Interviewer: What surface does this antibody Fv cover on its target, a DUF2384 domain-containing protein from Deinococcus?

Designer: Mainly the C-terminal helix and tail, with neighbouring aromatic and aliphatic side chains and part of the N-terminus. Every structure and outcome here is predicted by computation rather than measured.

Interviewer: The target is MNAHAHSQQPQAPRADLARILETEDYSLENIEAVALSLGGRQGADHFLNKRFPELGGRTPEEAVNDGDGEGVMYFLLRF

The starting Fv is VH: QVQLQQPGAELVKPGASVKLSCKASGYTLLIDFIHWVKQRPGHGLEWIGEILLFMGRSNYNEKIQKKATLTADKSSSTAFMQLSSLTSEDSAVYYCARWQRLSKTFVWGAGTTVTVSS VL: DILLTQSPAILSVSPGERVSFSCRASQSVDDYLHWYQQRTNGSPRLLIKYVNILESGIPSRFSGSGSGTDFTLSINSVESEDIANYYCQQTYGMSDTFGSGTKLEIK

Co-folded model of the target and the binder:
């Protein structure tokens, strides 16, 4: 099943999204936690392992390492 | 209950600016986006842009001349759109719509009718 | 940007007929394609999300299908309350777009 941000599978227990976002810490760890909360393991893996034109052809990890963690979080939350 | 509150009408003069509000009521997640859409009388829907309430970060339609500046006040869950240098082409209904990230649905406001008239 | 082409501009049908609305994207939007109804003087109303998921409160006579670039909204038995404009919307990229709309009229 191609399950962009609308998976039919049970979602993982939600992270404390408010607490994570309040830190404004856009590390890969926090991006993964939010991705898990929104789309479960399958959705998170789909997002984290894909290259996106919206990220300049980079994966989320590559973009975070370049200092664009805020942009990655924005893109993740858009879906 | 009403989910998004927009003023019903704004009358403005050519060349002026107007700031439209879109207040989310009830339970609102700051990870939701507020989208803005223009509709001229007898025309279709034109996407203006979006703002992520949490970040105050905006994304705009690059195909149209920029007239809008989007801002947000997180503490009041209110999004704003300022339209500048108004002309008669800007007379339209302006909708805000909330993308509810967790339920994956859009909720629309009733729209604000902006009339640009001498 | 992704262009959405809706055809025809006007559909004119009798009550009880089946009607289909077409939306074609200039490039794949995966399943990020949604359908709206807008009655005269009303706000847009979400009908179908993600191609074929019926929004809560929408009558079951509405359905959606398609994939990638070609999408269809169907009403299996048109009622007078369905007189409206119908729009498709894509949310795949970093900018949303709407189709130009199809007006449904009763003969």
């Amino acid at each position: 099943m191609n399950a962009h941000a609308h998976s039919q599978q049970p979602q993982a227990p939600r992270a404390d999204l408010a607490r994570i976002l309040e830190t404004e810490d856009y590390s890969l760890e926090n991006i993964e936690a939010v991705a898990l909360s929104l789309g479960g393991r399958q959705g998170a893996d789909h997002f984290l392992n894909k290259r996106f034109p919206e990220l300049g052809g980079r994966t989320p990890e590559e973009a975070v390492n370049d200092g664009d963690g805020e942009g990655v979080m924005y893109f993740l939350l858009r879906f | 209950q009403v989910q998004l509150q927009q003023p019903g009408a704004e009358l403005v003069k050519p060349g002026a600016s107007v700031k439209l509000s879109c207040k989310a009521s009830g339970y609102t997640l700051l990870i939701d986006f507020i989208h803005w859409v223009k509709q001229r009388p007898g025309h279709g829907l034109e996407w203006i842009g979006e703002i992520l309430l949490f970040m105050g970060r905006s994304n705009y339609n690059e195909k149209i001349q920029k007239k809008a500046t989007l801002t947000a006040d997180k503490s009041s869950s209110t999004a704003f759109m300022q339209l500048s240098s108004l002309t008669s082409e800007d007379s339209a209904v302006y909708y805000c719509a909330r993308w509810q990230r967790l339920s994956k649905t859009f909720v629309w406001g009733a729209g604000t009718t902006v009339t640009v008239s001498s | 940007d992704i262009l959405l082409t809706q055809s025809p501009a006007i559909l004119s049908v009798s009550p009880g007929e089946r009607v289909s609305f077409s939306c074609r994207a200039s490039q794949s939007v995966d399943d990020y394609l949604h359908w709206y109804q807008q009655r005269t003087n009303g706000s847009p109303r979400l009908l179908i999300k993600y191609v074929n998921i019926l929004e809560s409160g929408i009558p079951s006579r509405f359905s959606g299908s398609g994939s990638g670039t070609d999408f269809t909204l169907s009403i299996n038995s048109v009622e007078s309350e369905d007189i409206a404009n119908y729009y498709c919307q894509q949310t795949y990229g970093m900018s949303d777009t709407f189709g130009s709309g199809t007006k449904l009229e009763i003969k």

Numbering is sequential along each chain. Heavy and light chain residues are marked HC and LC, and unmarked ones are the target's. What does HC M55L do?

Designer: Predicted binding is reduced. In CDR-H2, methionine lies against Y26, E70, M73 and Y74, whereas leucine only grazes Y26 and E70. The shorter, branched side chain probably lacks the reach.

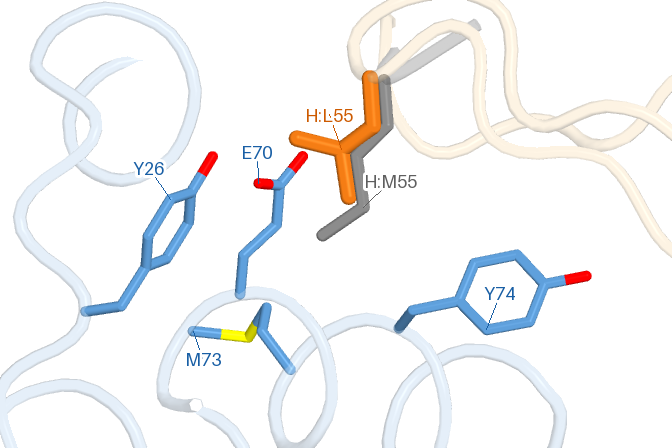
HC M55L near Y26, E70, M73 and Y74, with the old side chain gray, the new orange and target residues blue. Throughout, dashed lines are the polar contacts of just the one model drawn; the text follows the consensus of the predictions, so the two can differ.

Interviewer: What about LC T91V, in CDR-L3?

Designer: Predicted binding is unchanged. Both side chains just brush R78, so the hydroxyl seems to matter little.

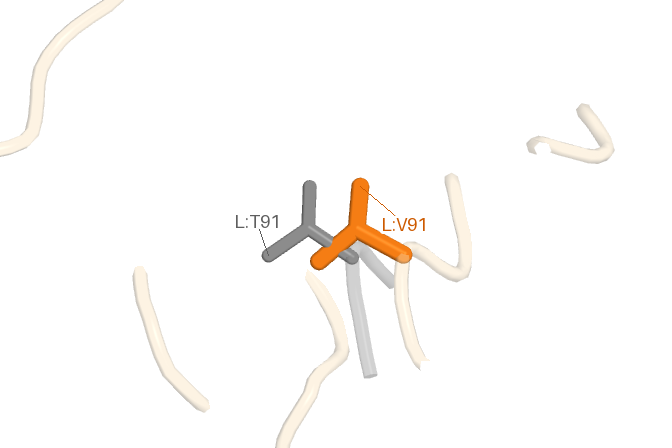
LC T91V, with no target residue close enough to draw.

Interviewer: And HC F54Y, in CDR-H2?

Designer: The modelled interface deteriorates. Tyrosine keeps L21 and hydrogen bonds to E22, but gives up Y26, while HC R57 loses its salt bridge to E70. The new bond apparently cannot offset those losses.

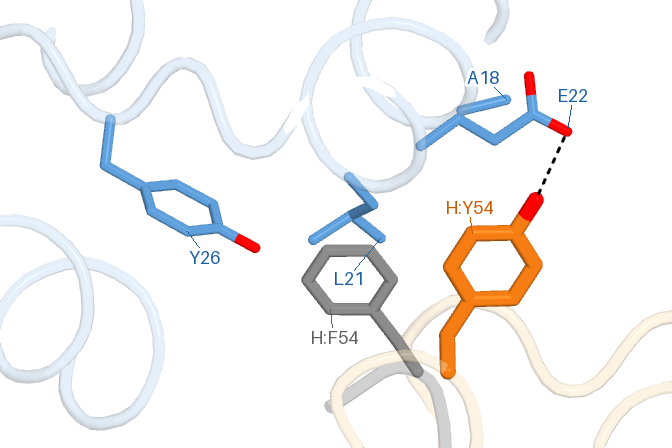
HC F54Y near L21, E22 and Y26.

Interviewer: How do HC W99F and HC S103D fare together, in CDR-H3?

Designer: Predicted affinity increases, and the pair enters the parent, the best design so far. Tryptophan's hydrogen bond to the R78 backbone gives way to faint phenylalanine contact with L77 and R78. Neither residue at HC 103 has a stable contact. This doesn't explain the gain, and neither mutation can be credited alone.

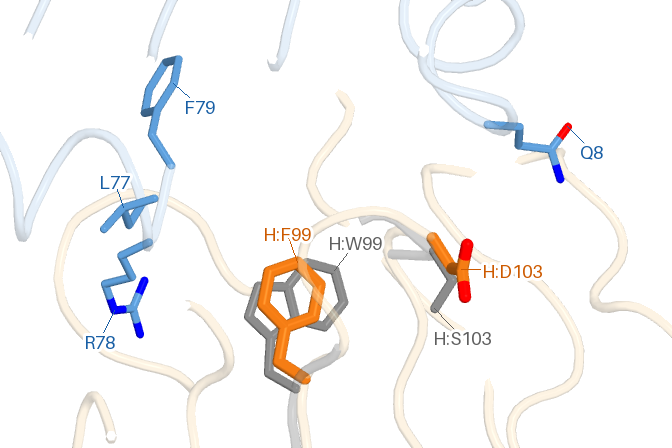
HC W99F and HC S103D near Q8, L77, R78 and F79.

Interviewer: What happens with HC R101V, in the same loop?

Designer: The modelled interface improves, so valine stays. It keeps arginine's packing on L38 and L77 without the backbone hydrogen bonds to L77 and F79. Meanwhile HC F99 meets F79, HC L102 meets L17, and HC K104 bonds to the F79 backbone. A compact hydrophobic residue may let the loop settle closer.

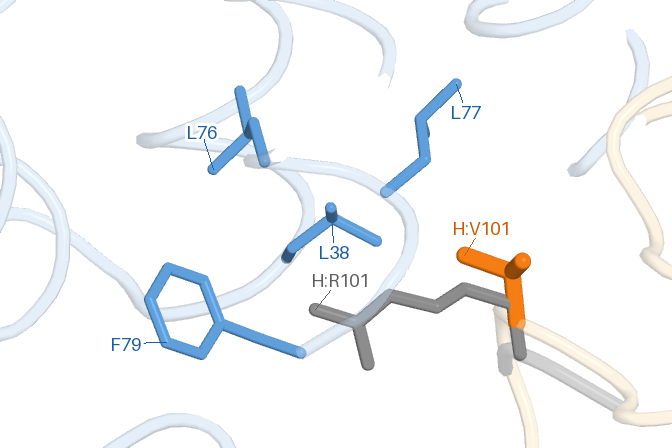
HC R101V near L38, L76, L77 and F79.

Interviewer: And HC L102P with LC Y92S?

Designer: That trial is inferior by the score. Proline loses leucine's contacts with R14 and L17, and the binder shifts. In CDR-L3, serine skims F79 where tyrosine had no lasting contact. Lost packing or a stiffened CDR-H3 could be responsible, but the two mutations aren't separated.

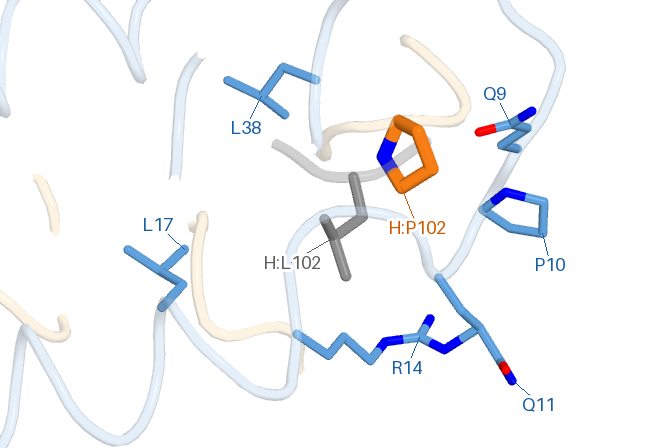
HC L102P near R14, L17 and L38.

Interviewer: What does HC L102F do?

Designer: Predicted binding is about level, so leucine remains. The ring adds L38 to R14 and L17, but HC F54 trades L77 for E22 and LC T91 loses a backbone bond to R78. The changes may cancel.

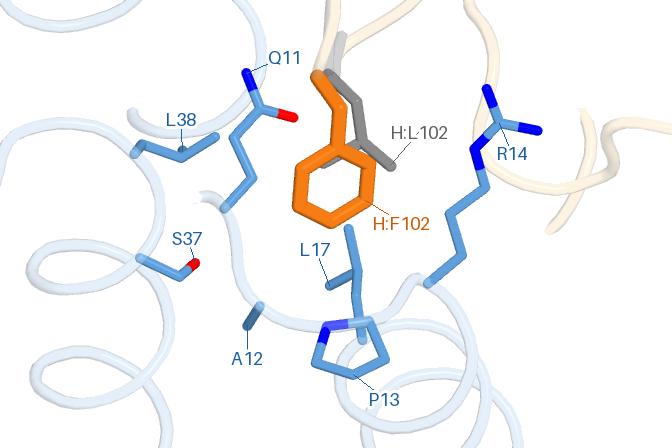
HC L102F near P13, R14, L17, S37 and L38.

Interviewer: And HC L52H, in CDR-H2?

Designer: Predicted binding is improved, giving a new parent. Leucine touches Y74 in the previous parent, while histidine touches both Y74 and L77, perhaps because a flat ring fits between them. Neighbours adjust too: HC M55 trades M73 for L21, and HC L102 leaves L17.

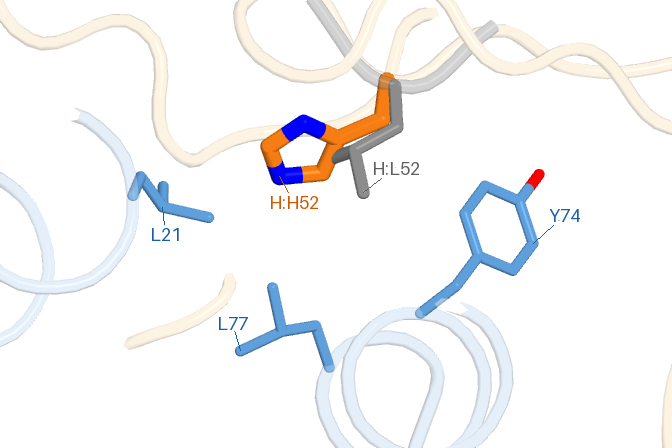
HC L52H near L21, Y74 and L77.

Interviewer: How does HC L102F fare on this parent?

Designer: It is superior by the score and is carried forward. Leucine now reaches only R14, whereas phenylalanine spreads across P13, R14, L17, S37 and L38. The ring plausibly fills space that leucine leaves open in this background. A mutation's value can depend on its parent.

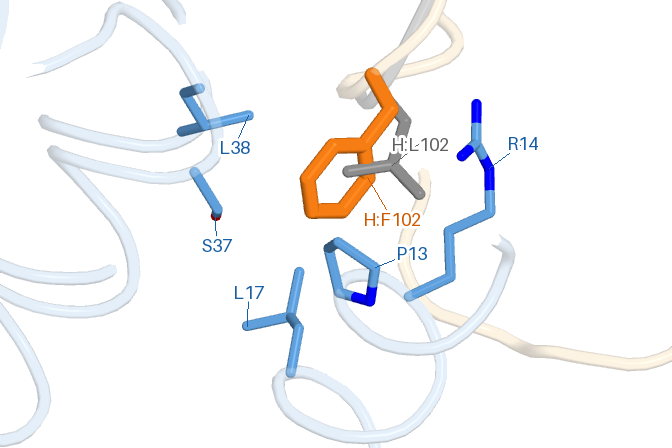
HC L102F near P13, R14, L17, S37 and L38.

Interviewer: What about HC N59I with HC K104Y?

Designer: Predicted affinity decreases sharply. In CDR-H2, isoleucine keeps asparagine's contact with Y74. In CDR-H3, lysine's packing and backbone bond at F79 give way to a tyrosine bond to the A5 backbone. The binder moves, and CDR-H1 loses R14 and L17. Releasing F79 is a likely cause, though either mutation could contribute.

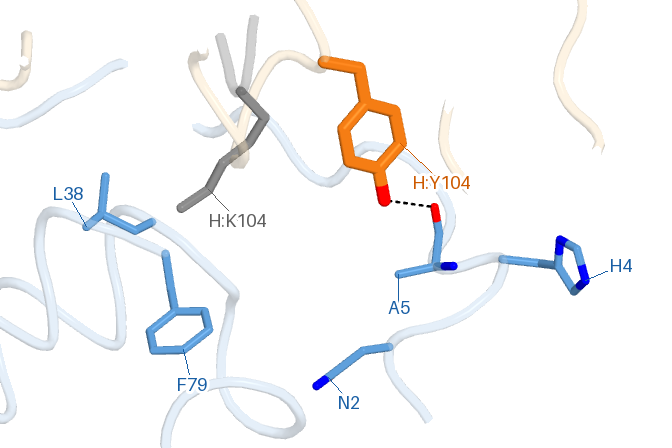
HC K104Y near H4, A5 and F79.

Interviewer: And LC T91I?

Designer: The modelled interface is no better or worse. Isoleucine, like threonine, hardly reaches R78. That arginine loses its salt bridge to LC D96 but gains a bond to the LC S95 backbone, which may compensate.

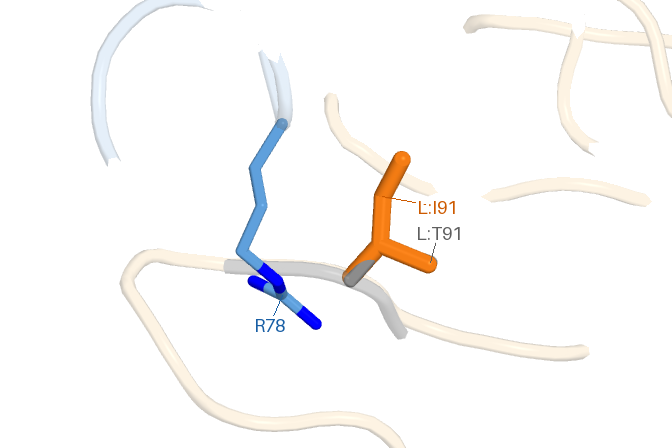
LC T91I near R78.

Interviewer: What does LC D30N do, in CDR-L1?

Designer: Predicted affinity holds steady. Either residue sits at the edge of contact with K50, so the charge appears dispensable.

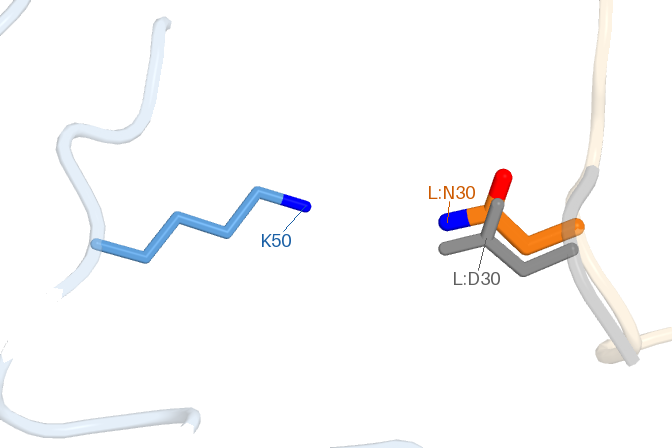
LC D30N near K50.

Interviewer: And HC D103E?

Designer: It matches the parent by the score. Aspartate by now forms a salt bridge with R14, and glutamate preserves it. The flexible arginine can presumably accommodate either length.

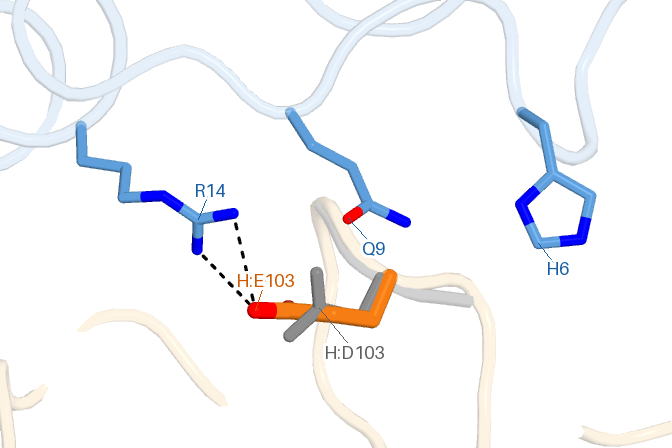
HC D103E near H6, Q9 and R14.

Interviewer: What happens with HC M55F?

Designer: Predicted binding is greatly reduced. The ring keeps L21, E70 and Y74 and adds Y26, but HC I31 loses R14 and A18, and HC E50 loses packing on Y74. Rigid bulk may displace these neighbours. With leucine also inferior, the site seems to suit a long, flexible chain.

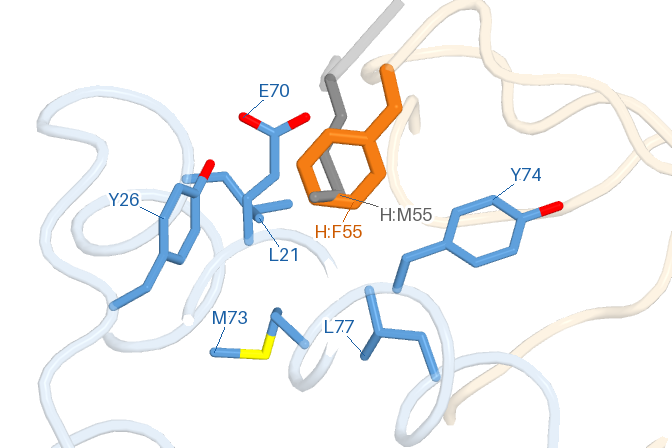
HC M55F near L21, Y26, E70 and Y74.

Interviewer: And LC Y32E with LC T91V?

Designer: The modelled interface deteriorates. The CDR-L1 tyrosine rests against H4 and F79, while neither new residue holds a contact. HC F99 also loses F79. Since LC T91V alone was neutral on an earlier parent, the missing ring is the likelier cause.

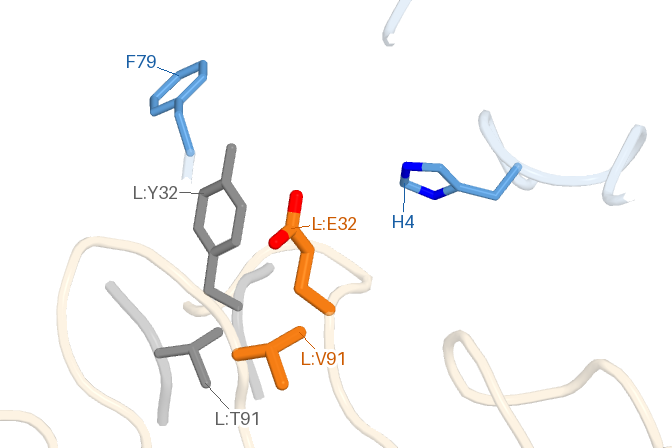
LC Y32E and LC T91V near H4 and F79.

Interviewer: How about HC F99L with LC K49S?

Designer: This trial is far inferior by the score. Leucine loses phenylalanine's packing on R78 and F79, and HC K104, LC Y32 and LC Y50 all lose contacts with F79. Framework position LC 49 has no steady target contact either way. The ring may organise the pocket around F79, although an indirect framework effect remains possible.

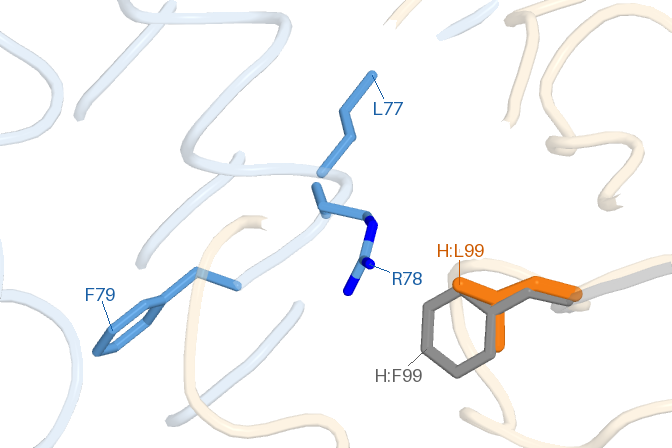
HC F99L near L77, R78 and F79.

Interviewer: What does HC R57K do, in CDR-H2?

Designer: Predicted binding is essentially unchanged. Both lie against Y74, which either long, basic side chain seems able to cover.

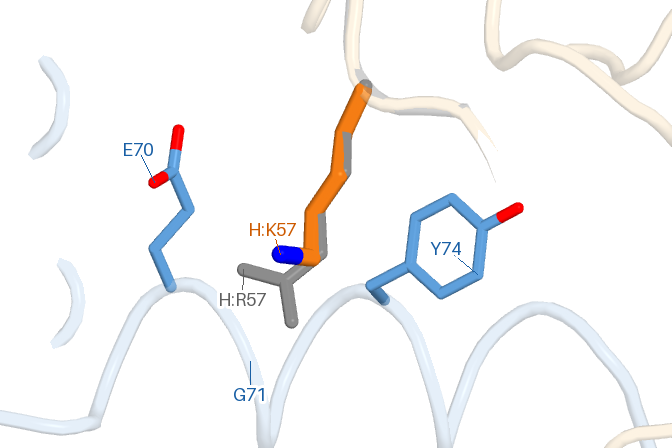
HC R57K near E70, G71 and Y74.

Interviewer: And HC N59W?

Designer: Predicted affinity decreases. Tryptophan makes only glancing contact with Y74, where asparagine sat snugly, and LC M94 loses F75. The large ring may fit this corner poorly.

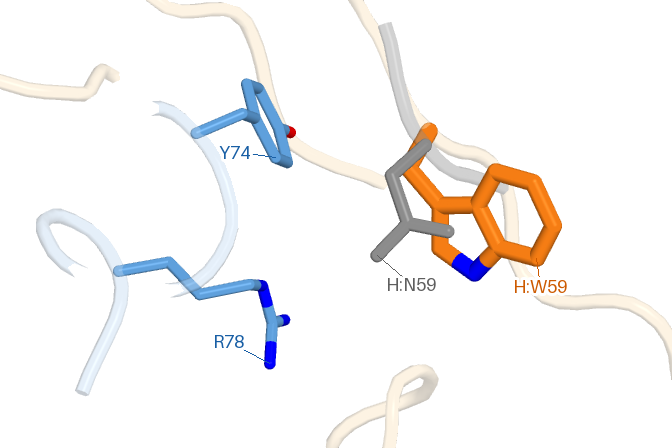
HC N59W near Y74 and R78.

Interviewer: Which design is best overall?

Designer: The one carrying HC L52H, HC W99F, HC R101V, HC L102F and HC S103D. Its predicted binding is greatly improved over the start, and the interface is modelled with confidence. Its sequence is VH: QVQLQQPGAELVKPGASVKLSCKASGYTLLIDFIHWVKQRPGHGLEWIGEIHLFMGRSNYNEKIQKKATLTADKSSSTAFMQLSSLTSEDSAVYYCARFQVFDKTFVWGAGTTVTVSS VL: DILLTQSPAILSVSPGERVSFSCRASQSVDDYLHWYQQRTNGSPRLLIKYVNILESGIPSRFSGSGSGTDFTLSINSVESEDIANYYCQQTYGMSDTFGSGTKLEIK

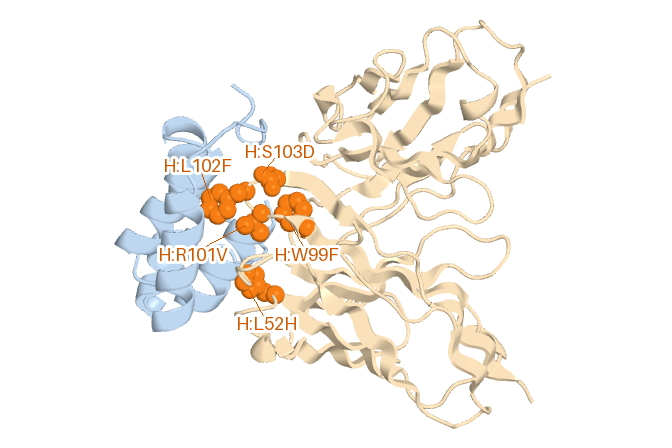
The whole final complex, with the target pale blue, the binder pale orange and side chains that differ from the start as orange spheres.

Interviewer: So what does this target want from a binder?

Designer: The predictions favor enclosing Y74, L77, R78 and F79. HC F33 and LC M94 pack there, while HC E50 and LC D96 pair with R78. Around Y74, they favor histidine at HC 52, flexible methionine at HC 55 and a long basic residue at HC 57. Against L77, compact HC V101 beats arginine. Around F79, they favor rings at HC 99 and LC 32, with lysine at HC 104.

On the helix carrying R14, L17 and L21, they favor hydrophobic cover from HC I31, HC F54 and HC F102, with either acid at HC 103. LC 30 and LC 91 tolerate the substitutions tried.

The predictions argue against branched or aromatic replacements at HC 55, a hydroxyl on HC F54 and tryptophan at HC 59. Less certainly, because those mutations came in pairs, they argue against proline at HC 102 and anything that loosens the hold on F79.